# Designing a nanobody against an HPF/RaiA family ribosome-associated protein

Target, a betaproteobacterial HPF/RaiA family protein (possibly a single domain): MQILFKSRHPDAALMREAVERRVRFALRRLKALVPRADVQLADVNGPRGGLDKRCQIELRTDGAGSVVVSSAAKDWRTALDEALARAARHVLRTMRRATPARRPRRNPPALEA

Starting nanobody: EVQLQASGGGLVQPGGSLRLSCAASGITFDIGFMSWYRQAPGKQREVVATILAGVPLYYQDSVEGRFTISRDMAKNTVYLQMNSLKPEDTAVYFCNAEVYGDYGVDYWGQGTQVTVSS

Predicted structure:
């Protein structure tokens, strides 16, 4: 899995190794499906002032396109972990749609709400 | 080190409900994944559900739609709400926490017995 971390903060170099470890760990069960993860981290203004951390993640998948999610929290670890979890969940749901059940889906579907 | 304490098991009739809790204590700031496993007599331990940062990631096919994993991030507690229980859900249930870090260390709680019987 290739991991690209981008941030314009002076702290970016100090955070890179920790961010990459968390990404590799969180996505370790998906690495066969996700050859690349792009991670962006930035400070943003909260609704009442003060700074939040925003994490945007793009997961590139083989044949299923890309998943892009964003999360914000007071600290970068929470923002990163939440974005990772949401991105991973979206990949798993996309796979379930792209890989039909063991029998053909060409019969009239019995899909419900 | 992380210590996990699971509770909420018991005896329940088919169709009943139970809620399992697992509280993490100790050095908890870097807990990543939390999971519920179960082990029935004579069977291998199997994963039931997994959660990361309050987002459910996985349910075993046999429990999907009946069980719900959730996590209170402030309390470092994971829950398993078990509805529409069946005799085949009878097992010892274990919680697991995987800690982020250089080693990818995980910790196990003591099991809590769930018995579904008439």
């Amino acid at each position: 899995m290739q991991i690209l971390f981008k941030s314009r903060h002076p702290d970016a170099a100090l955070m890179r190794e920790a961010v990459e470890r968390r990404v590799r760990f969180a996505l370790r069960r998906l690495k066969a499906l996700v050859p690349r993860a792009d991670v962006q981290l930035a400070d943003v203004n909260g609704p009442r002032g003060g700074l939040d951390k925003r994490c945007q993640i793009e997961l590139r998948t083989d044949g299923a396109g890309s998943v892009v999610v964003s999360s914000a929290a007071k600290d970068w670890r929470t923002a990163l972990d939440e974005a990772l979890a949401r991105a991973a969940r979206h990949v798993l749901r996309t796979m379930r749609r792209a890989t039909p059940a063991r029998r053909p889906r060409r019969n009239p579907p019995a899909l419900e709400a | 080190e992380v210590q996990l304490q699971a509770s909420g098991g018991g005896l329940v009739q088919p169709g009943g409900s139970l809620r399992l809790s697992c509280a993490a204590s100790g050095i908890t700031f870097d807990i990543g994944f939390m999971s519920w496993y179960r082990q029935a007599p004579g069977k291998q331990r199997e994963v039931v559900a997994t959660i990361l940062a309050g987002v459910p990631l996985y349910y075993q096919d046999s429990v999907e739609g009946r069980f719900t994993i959730s996590r209170d991030m402030a309390k470092n507690t994971v829950y398993l709400q078990m509805n529409s229980l069946k005799p085949e859900d009878t097992a010892v249930y274990f919680c697991n926490a995987e800690v982020y870090g250089d080693y990818g260390v995980d910790y196990w709680g003591q099991g809590t017995q769930v018995t579904v019987s008439s």

The site is a helical surface where the target's Phe25, Ala26 and Ala85 lie among charged residues, including Arg22, Arg28, Arg29, Asp81 and Arg89. Numbering is sequential along each chain, without an antibody scheme. All structures and binding effects here come from computation, not experiment.

Every change is in the nanobody. Each mutant is compared with the parent sequence, the best design up to that point.

## Mutant 1

Q: What do Phe29Asn in CDR1 and Val55Thr in CDR2 do?

A: Computed binding goes down. Phe29 has no lasting target contact in the parent, while Val55 rests on target Ala85. Both replacements are more polar, but the mutant has no reliable pose to show which matters.

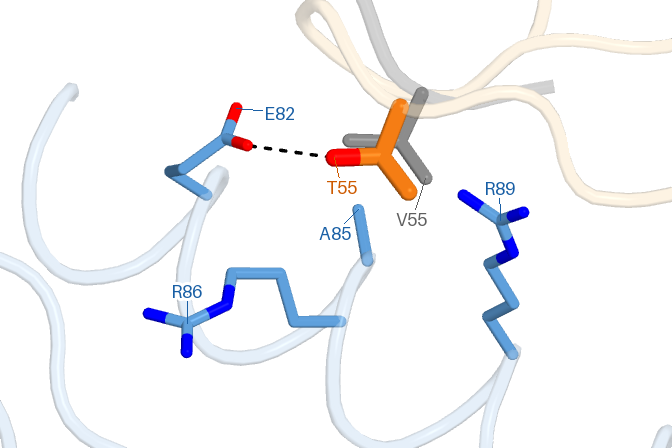
Val55Thr near target Glu82, Ala85, Arg86 and Arg89, with the old side chain gray, the new one orange and target residues blue. Each close-up shows one of several predicted models, with close polar atoms joined by dashes; the text counts only contacts that most of the models share.

## Mutant 2

Q: How does Phe29Arg fare with Tyr100Trp in CDR3?

A: The pair is predicted to be deleterious. Tyr100 lies against target Arg22, Phe25 and Asp81, and the mutant cannot be placed with confidence. Tryptophan may be too bulky there, or the added arginine may be repelled by this arginine-rich surface.

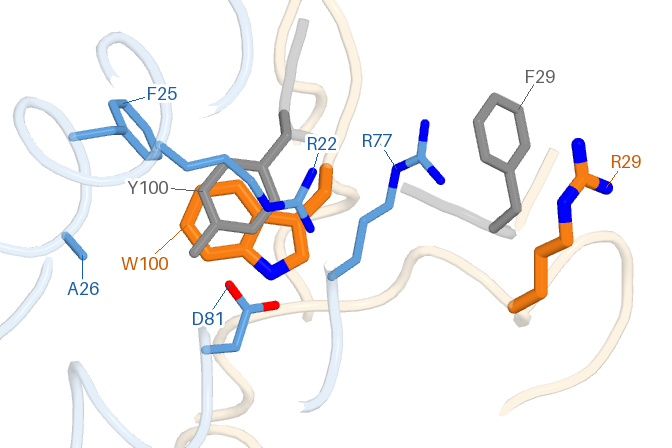
Tyr100Trp and Phe29Arg with target Arg22, Phe25, Ala26, Arg77 and Asp81.

## Mutant 3

Q: What follows from Asp30Glu, Leu57Ile and Gly101Ser, one in each CDR?

A: The mutant is predicted to bind worse. In the parent, Asp30 forms a salt bridge with target Arg22, Leu57 packs against target Ala85 and Arg89, and Gly101 grazes target Arg21. Although the changes are conservative, no dependable pose emerges.

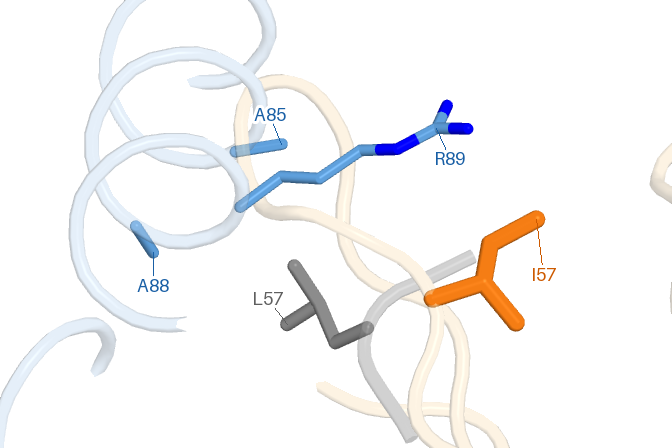
Leu57Ile, laid onto the parent's pose, near target Ala85, Ala88 and Arg89.

## Mutant 4

Q: What does Val55Ile do alone?

A: It is expected to hurt. Isoleucine adds one carbon where valine meets target Ala85, and the pose becomes uncertain. The extra bulk may fit poorly in this parent's arrangement.

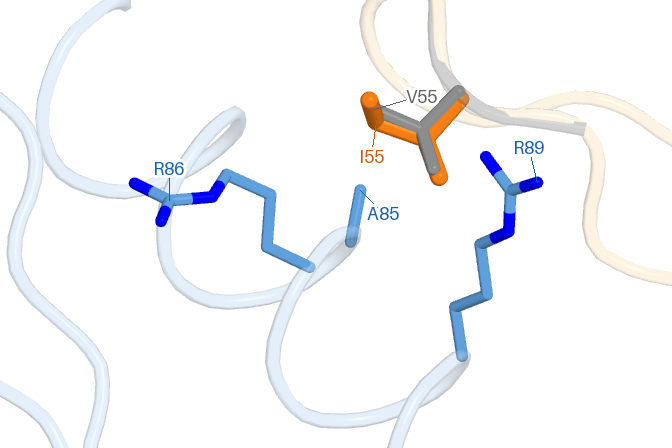
Val55Ile, overlaid on the parent's pose, near target Ala85, Arg86 and Arg89.

## Mutant 5

Q: What about Phe33Leu in CDR1 with Val55Trp and Tyr100Ile?

A: This mutant is less likely to bind, by the model. It removes the Phe33 ring from target Phe25, Ala26 and Arg28, removes the Tyr100 ring, and puts a large group where valine meets target Ala85. Its placement is unreliable, and any of the three could be responsible.

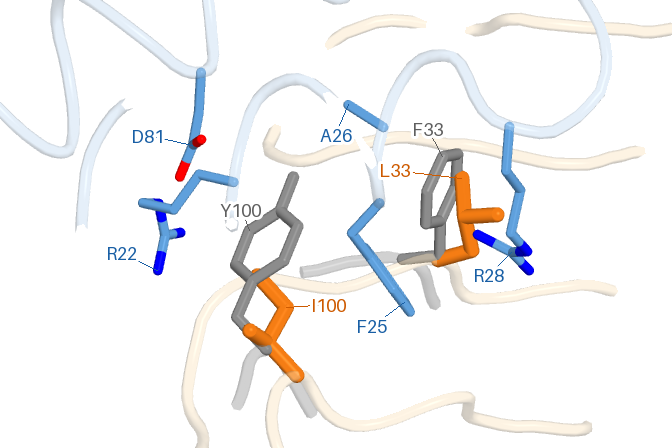
Tyr100Ile and Phe33Leu with target Arg22, Phe25, Ala26, Arg28 and Asp81.

## Mutant 6

Q: What does Leu57Ile do alone?

A: Computed binding falls, and no trustworthy pose remains. Isoleucine matches leucine in size but branches nearer the backbone, so shape probably matters against target Ala85 and Arg89. This change could by itself account for mutant 3.

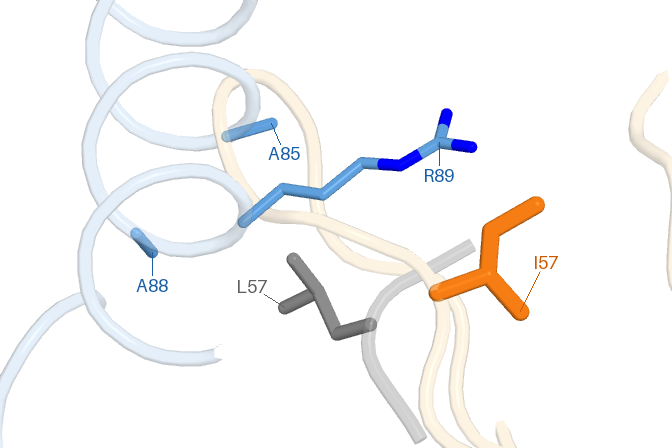
Leu57Ile, superposed on the parent's pose, near target Ala85, Ala88 and Arg89.

## Mutant 7

Q: How do Phe33Ser and the CDR3 change Tyr103Asp affect the design?

A: Computed binding goes up, and this becomes the parent sequence. Ser33 keeps contact with target Phe25, gives up target Ala26 and hydrogen-bonds to target Arg28. The nanobody shifts, bringing Leu52 onto target Phe25 and Ala26, and Val55 onto target Glu82. Tyr100 leaves target Asp81, and framework Glu64 loses its salt bridge to target Arg96.

Neither residue at 103 holds a target contact, though a negative charge may suit the basic surface. The two changes share the credit.

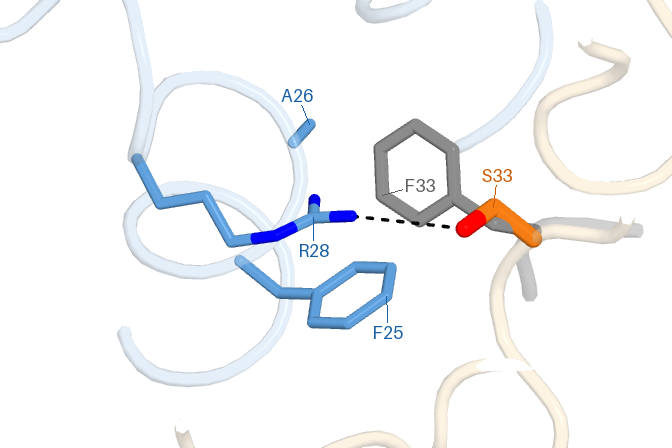
Phe33Ser with target Phe25, Ala26 and Arg28.

## Mutant 8

Q: What happens with Ser33Tyr, Val55Ile and Val99Thr in CDR3?

A: The set is expected to hurt. Tyr33 lies against target Phe25, Arg28 and Arg29, and hydrogen-bonds to the backbone of target Ala26 instead of to Arg28. Ile55 keeps target Ala85 but trades Glu82 for Arg86 and Arg89. Thr99, like valine, only brushes target Phe25.

As the pose moves, Leu52 leaves target Phe25, Tyr100 loses a hydrogen bond to target Arg22, and Glu64 loses a salt bridge to target Arg93. These losses may outweigh the gains.

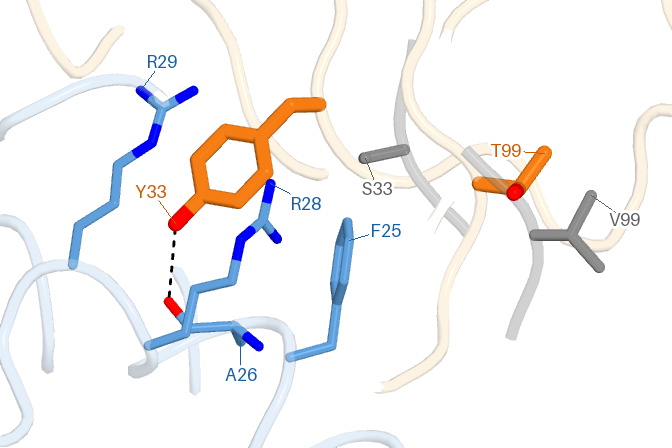
Ser33Tyr and Val99Thr with target Phe25, Ala26, Arg28 and Arg29.

## Mutant 9

Q: How does CDR2 respond to Pro56Ile, Leu57Gly and Tyr58Phe?

A: The mutant is predicted to bind far worse, with no credible pose. In the parent, the Pro56 backbone hydrogen-bonds to target Arg89, Leu57 covers target Ala88, Arg89 and Leu92, and Tyr58 has no stable contact. Removing proline and adding glycine probably loosens the loop, and glycine leaves no side chain for packing.

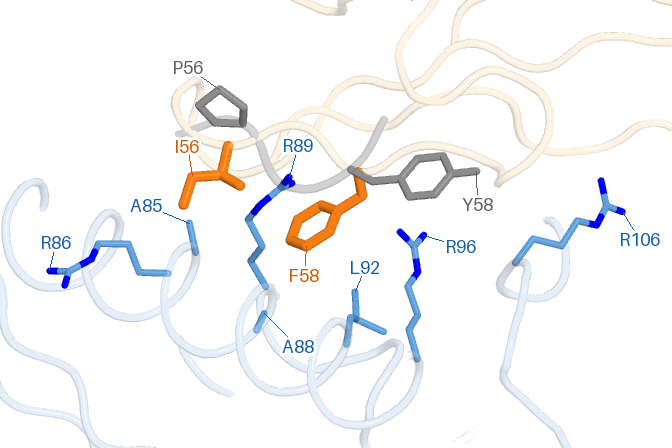
Tyr58Phe and Pro56Ile with target residues including Ala85, Ala88, Arg89 and Leu92.

## Mutant 10

Q: What is the effect of Val99Ile?

A: It is predicted to be neutral, so the parent stays. Either side chain just grazes target Phe25. Target Arg96 gains a hydrogen bond with the nanobody's Tyr59 backbone and a salt bridge with its Asp61, without evident benefit.

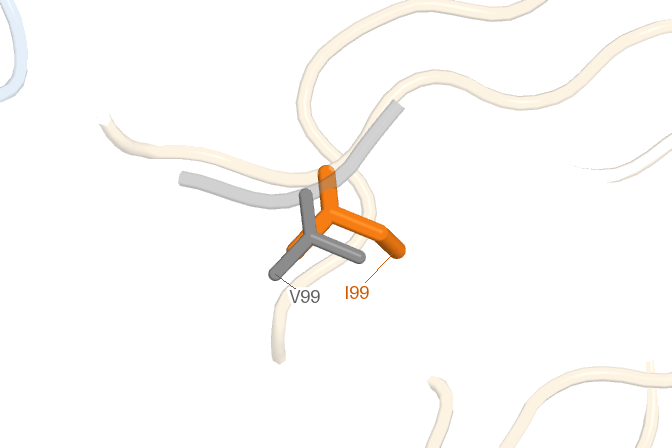
Val99Ile, with no target residue close enough to draw.

## Mutant 11

Q: What does Asp106Glu in CDR3 do?

A: It is predicted to be beneficial and is carried forward. Aspartate has no persistent target contact, and the longer glutamate only just reaches target Pro109. The pose shifts, and Glu64 loses its salt bridge to target Arg93. These contacts do not explain the gain.

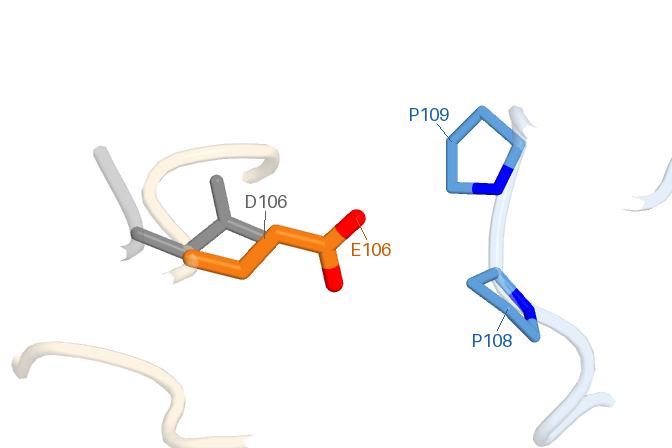
Asp106Glu near target Pro108 and Pro109.

## Mutant 12

Q: What comes of Ser33Phe with Leu52Tyr and Val55Ile in CDR2?

A: Computed binding rises, making this the parent sequence. Phe33 adds target Ala26 to serine's contact with target Phe25. Tyr52 keeps leucine's contacts with target Phe25, Ala26 and Ala85, drops Leu84, and both packs against and hydrogen-bonds to target Asp81. Its ring suits the nonpolar patch, and its hydroxyl can serve the acid beside it. Ile55, like valine, meets target Glu82 and Ala85.

In the shifted pose, Asp30 gains salt bridges to target Arg22 and Arg77. Leu57 moves from target Ala88 and Leu92 to Ala85, and the nanobody's Trp108 leaves target Pro108. No change is isolated here, and since Val55Ile is predicted to hurt in mutant 4, its effect may depend on its neighbors.

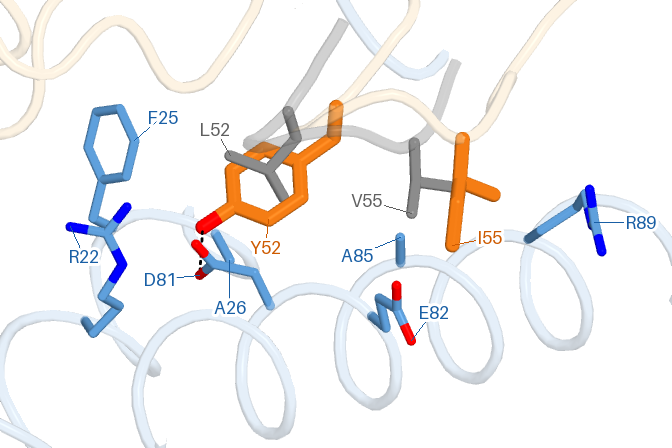
Leu52Tyr and Val55Ile with target residues including Phe25, Ala26, Asp81, Glu82 and Ala85.

## Mutant 13

Q: How do Asp30Trp and Phe33Tyr fare?

A: They are predicted to be deleterious. Trp30 lies against target Arg22, Phe25 and Asp81 but cannot make aspartate's salt bridges. Tyr33 keeps the ring's contacts, adds target Arg29 and hydrogen-bonds to the target's Ala26 backbone. The pose moves, and Tyr100 leaves target Arg22. The added packing seems not to repay the lost charge pairing.

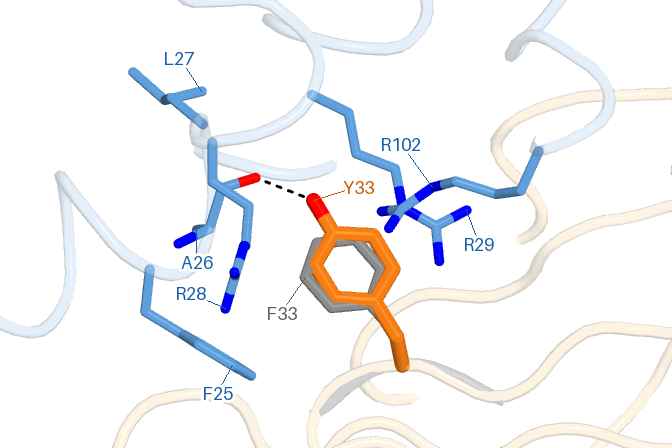
Phe33Tyr with target residues including Phe25, Ala26, Arg28 and Arg29.

## Mutant 14

Q: What about Asp30Val with Asn96Phe in CDR3?

A: The model finds this mutant less likely to bind. Val30 gives up the salt bridges to target Arg22 and Arg77 and holds no contact instead. Phe96 reaches target Pro104, where asparagine had no regular partner, and the altered pose pairs Glu64 with target Arg93. Losing Asp30 is a plausible cause, though it is not tested alone.

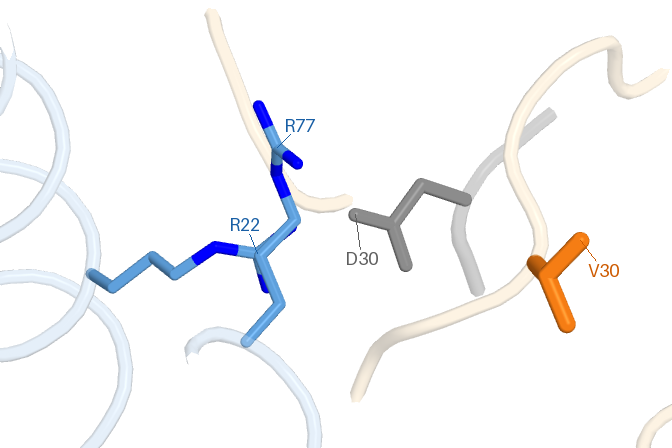
Asp30Val with target Arg22 and Arg77.

## Mutant 15

Q: What does Val99Ile do in the current parent?

A: Computed binding is about the same, and the parent is retained. The pose shifts, but either residue only skims target Phe25, so the extra carbon probably has little to pack against.

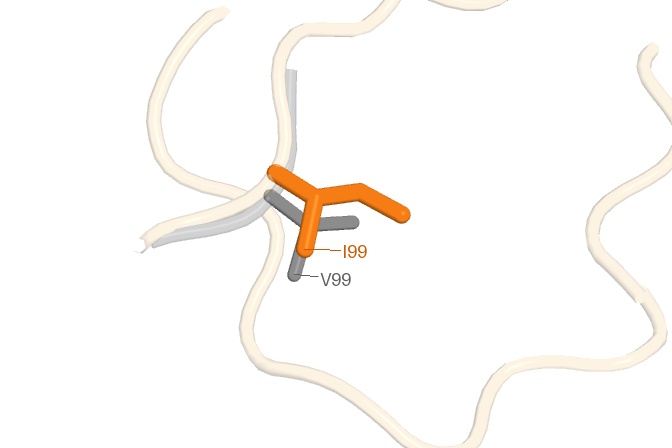
Val99Ile, with no target residue near enough to show.

## Mutant 16

Q: What is the effect of Tyr58Arg in CDR2?

A: It is predicted to be neutral and is not kept. Tyrosine has no lasting target contact, and arginine makes only a glancing one with target Leu92, suggesting a peripheral position.

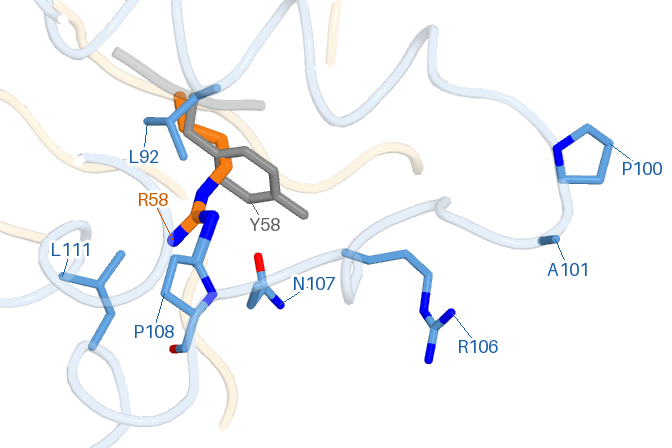
Tyr58Arg with target residues including Leu92, Pro100, Arg106 and Pro108.

## The resulting design

Mutant 12 is the best overall: EVQLQASGGGLVQPGGSLRLSCAASGITFDIGFMSWYRQAPGKQREVVATIYAGIPLYYQDSVEGRFTISRDMAKNTVYLQMNSLKPEDTAVYFCNAEVYGDDGVEYWGQGTQVTVSS

It carries Leu52Tyr, Val55Ile, Tyr103Asp and Asp106Glu, with position 33 back to phenylalanine. It is predicted to bind far better than the start, with moderate confidence in the modelled interface.

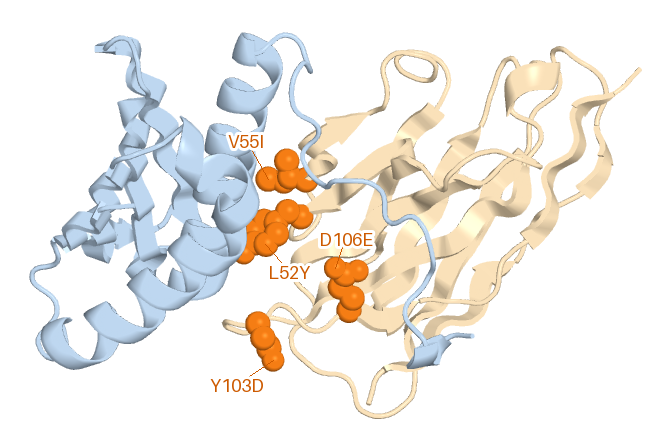
The final complex, target pale blue and nanobody pale orange, with side chains that differ from the start as orange spheres.

## What the target wants

The predictions favor aromatic rings around target Phe25, supplied by the nanobody's Phe33, Tyr52 and Tyr100, with Tyr52 also hydrogen-bonding to target Asp81. Serine at 33 features in an improved mutant too, so that ring is not essential. Over target Ala85 they favor aliphatic side chains: leucine at 57, and valine or isoleucine at 55 depending on context. Alongside, the Pro56 backbone hydrogen-bonds to target Arg89.

They also favor acids facing the target's arginines. In the final model, Asp30 pairs with target Arg22 and Arg77, Glu98 with target Arg28 and Arg29, and Glu106 with target Arg29.

The predictions argue against isoleucine at 57 and, less firmly because these changes come in combinations, against replacing Asp30 or Tyr100, placing tyrosine at 33, or loosening CDR2 at 56 and 57. Extra contacts alone do not ensure better computed binding.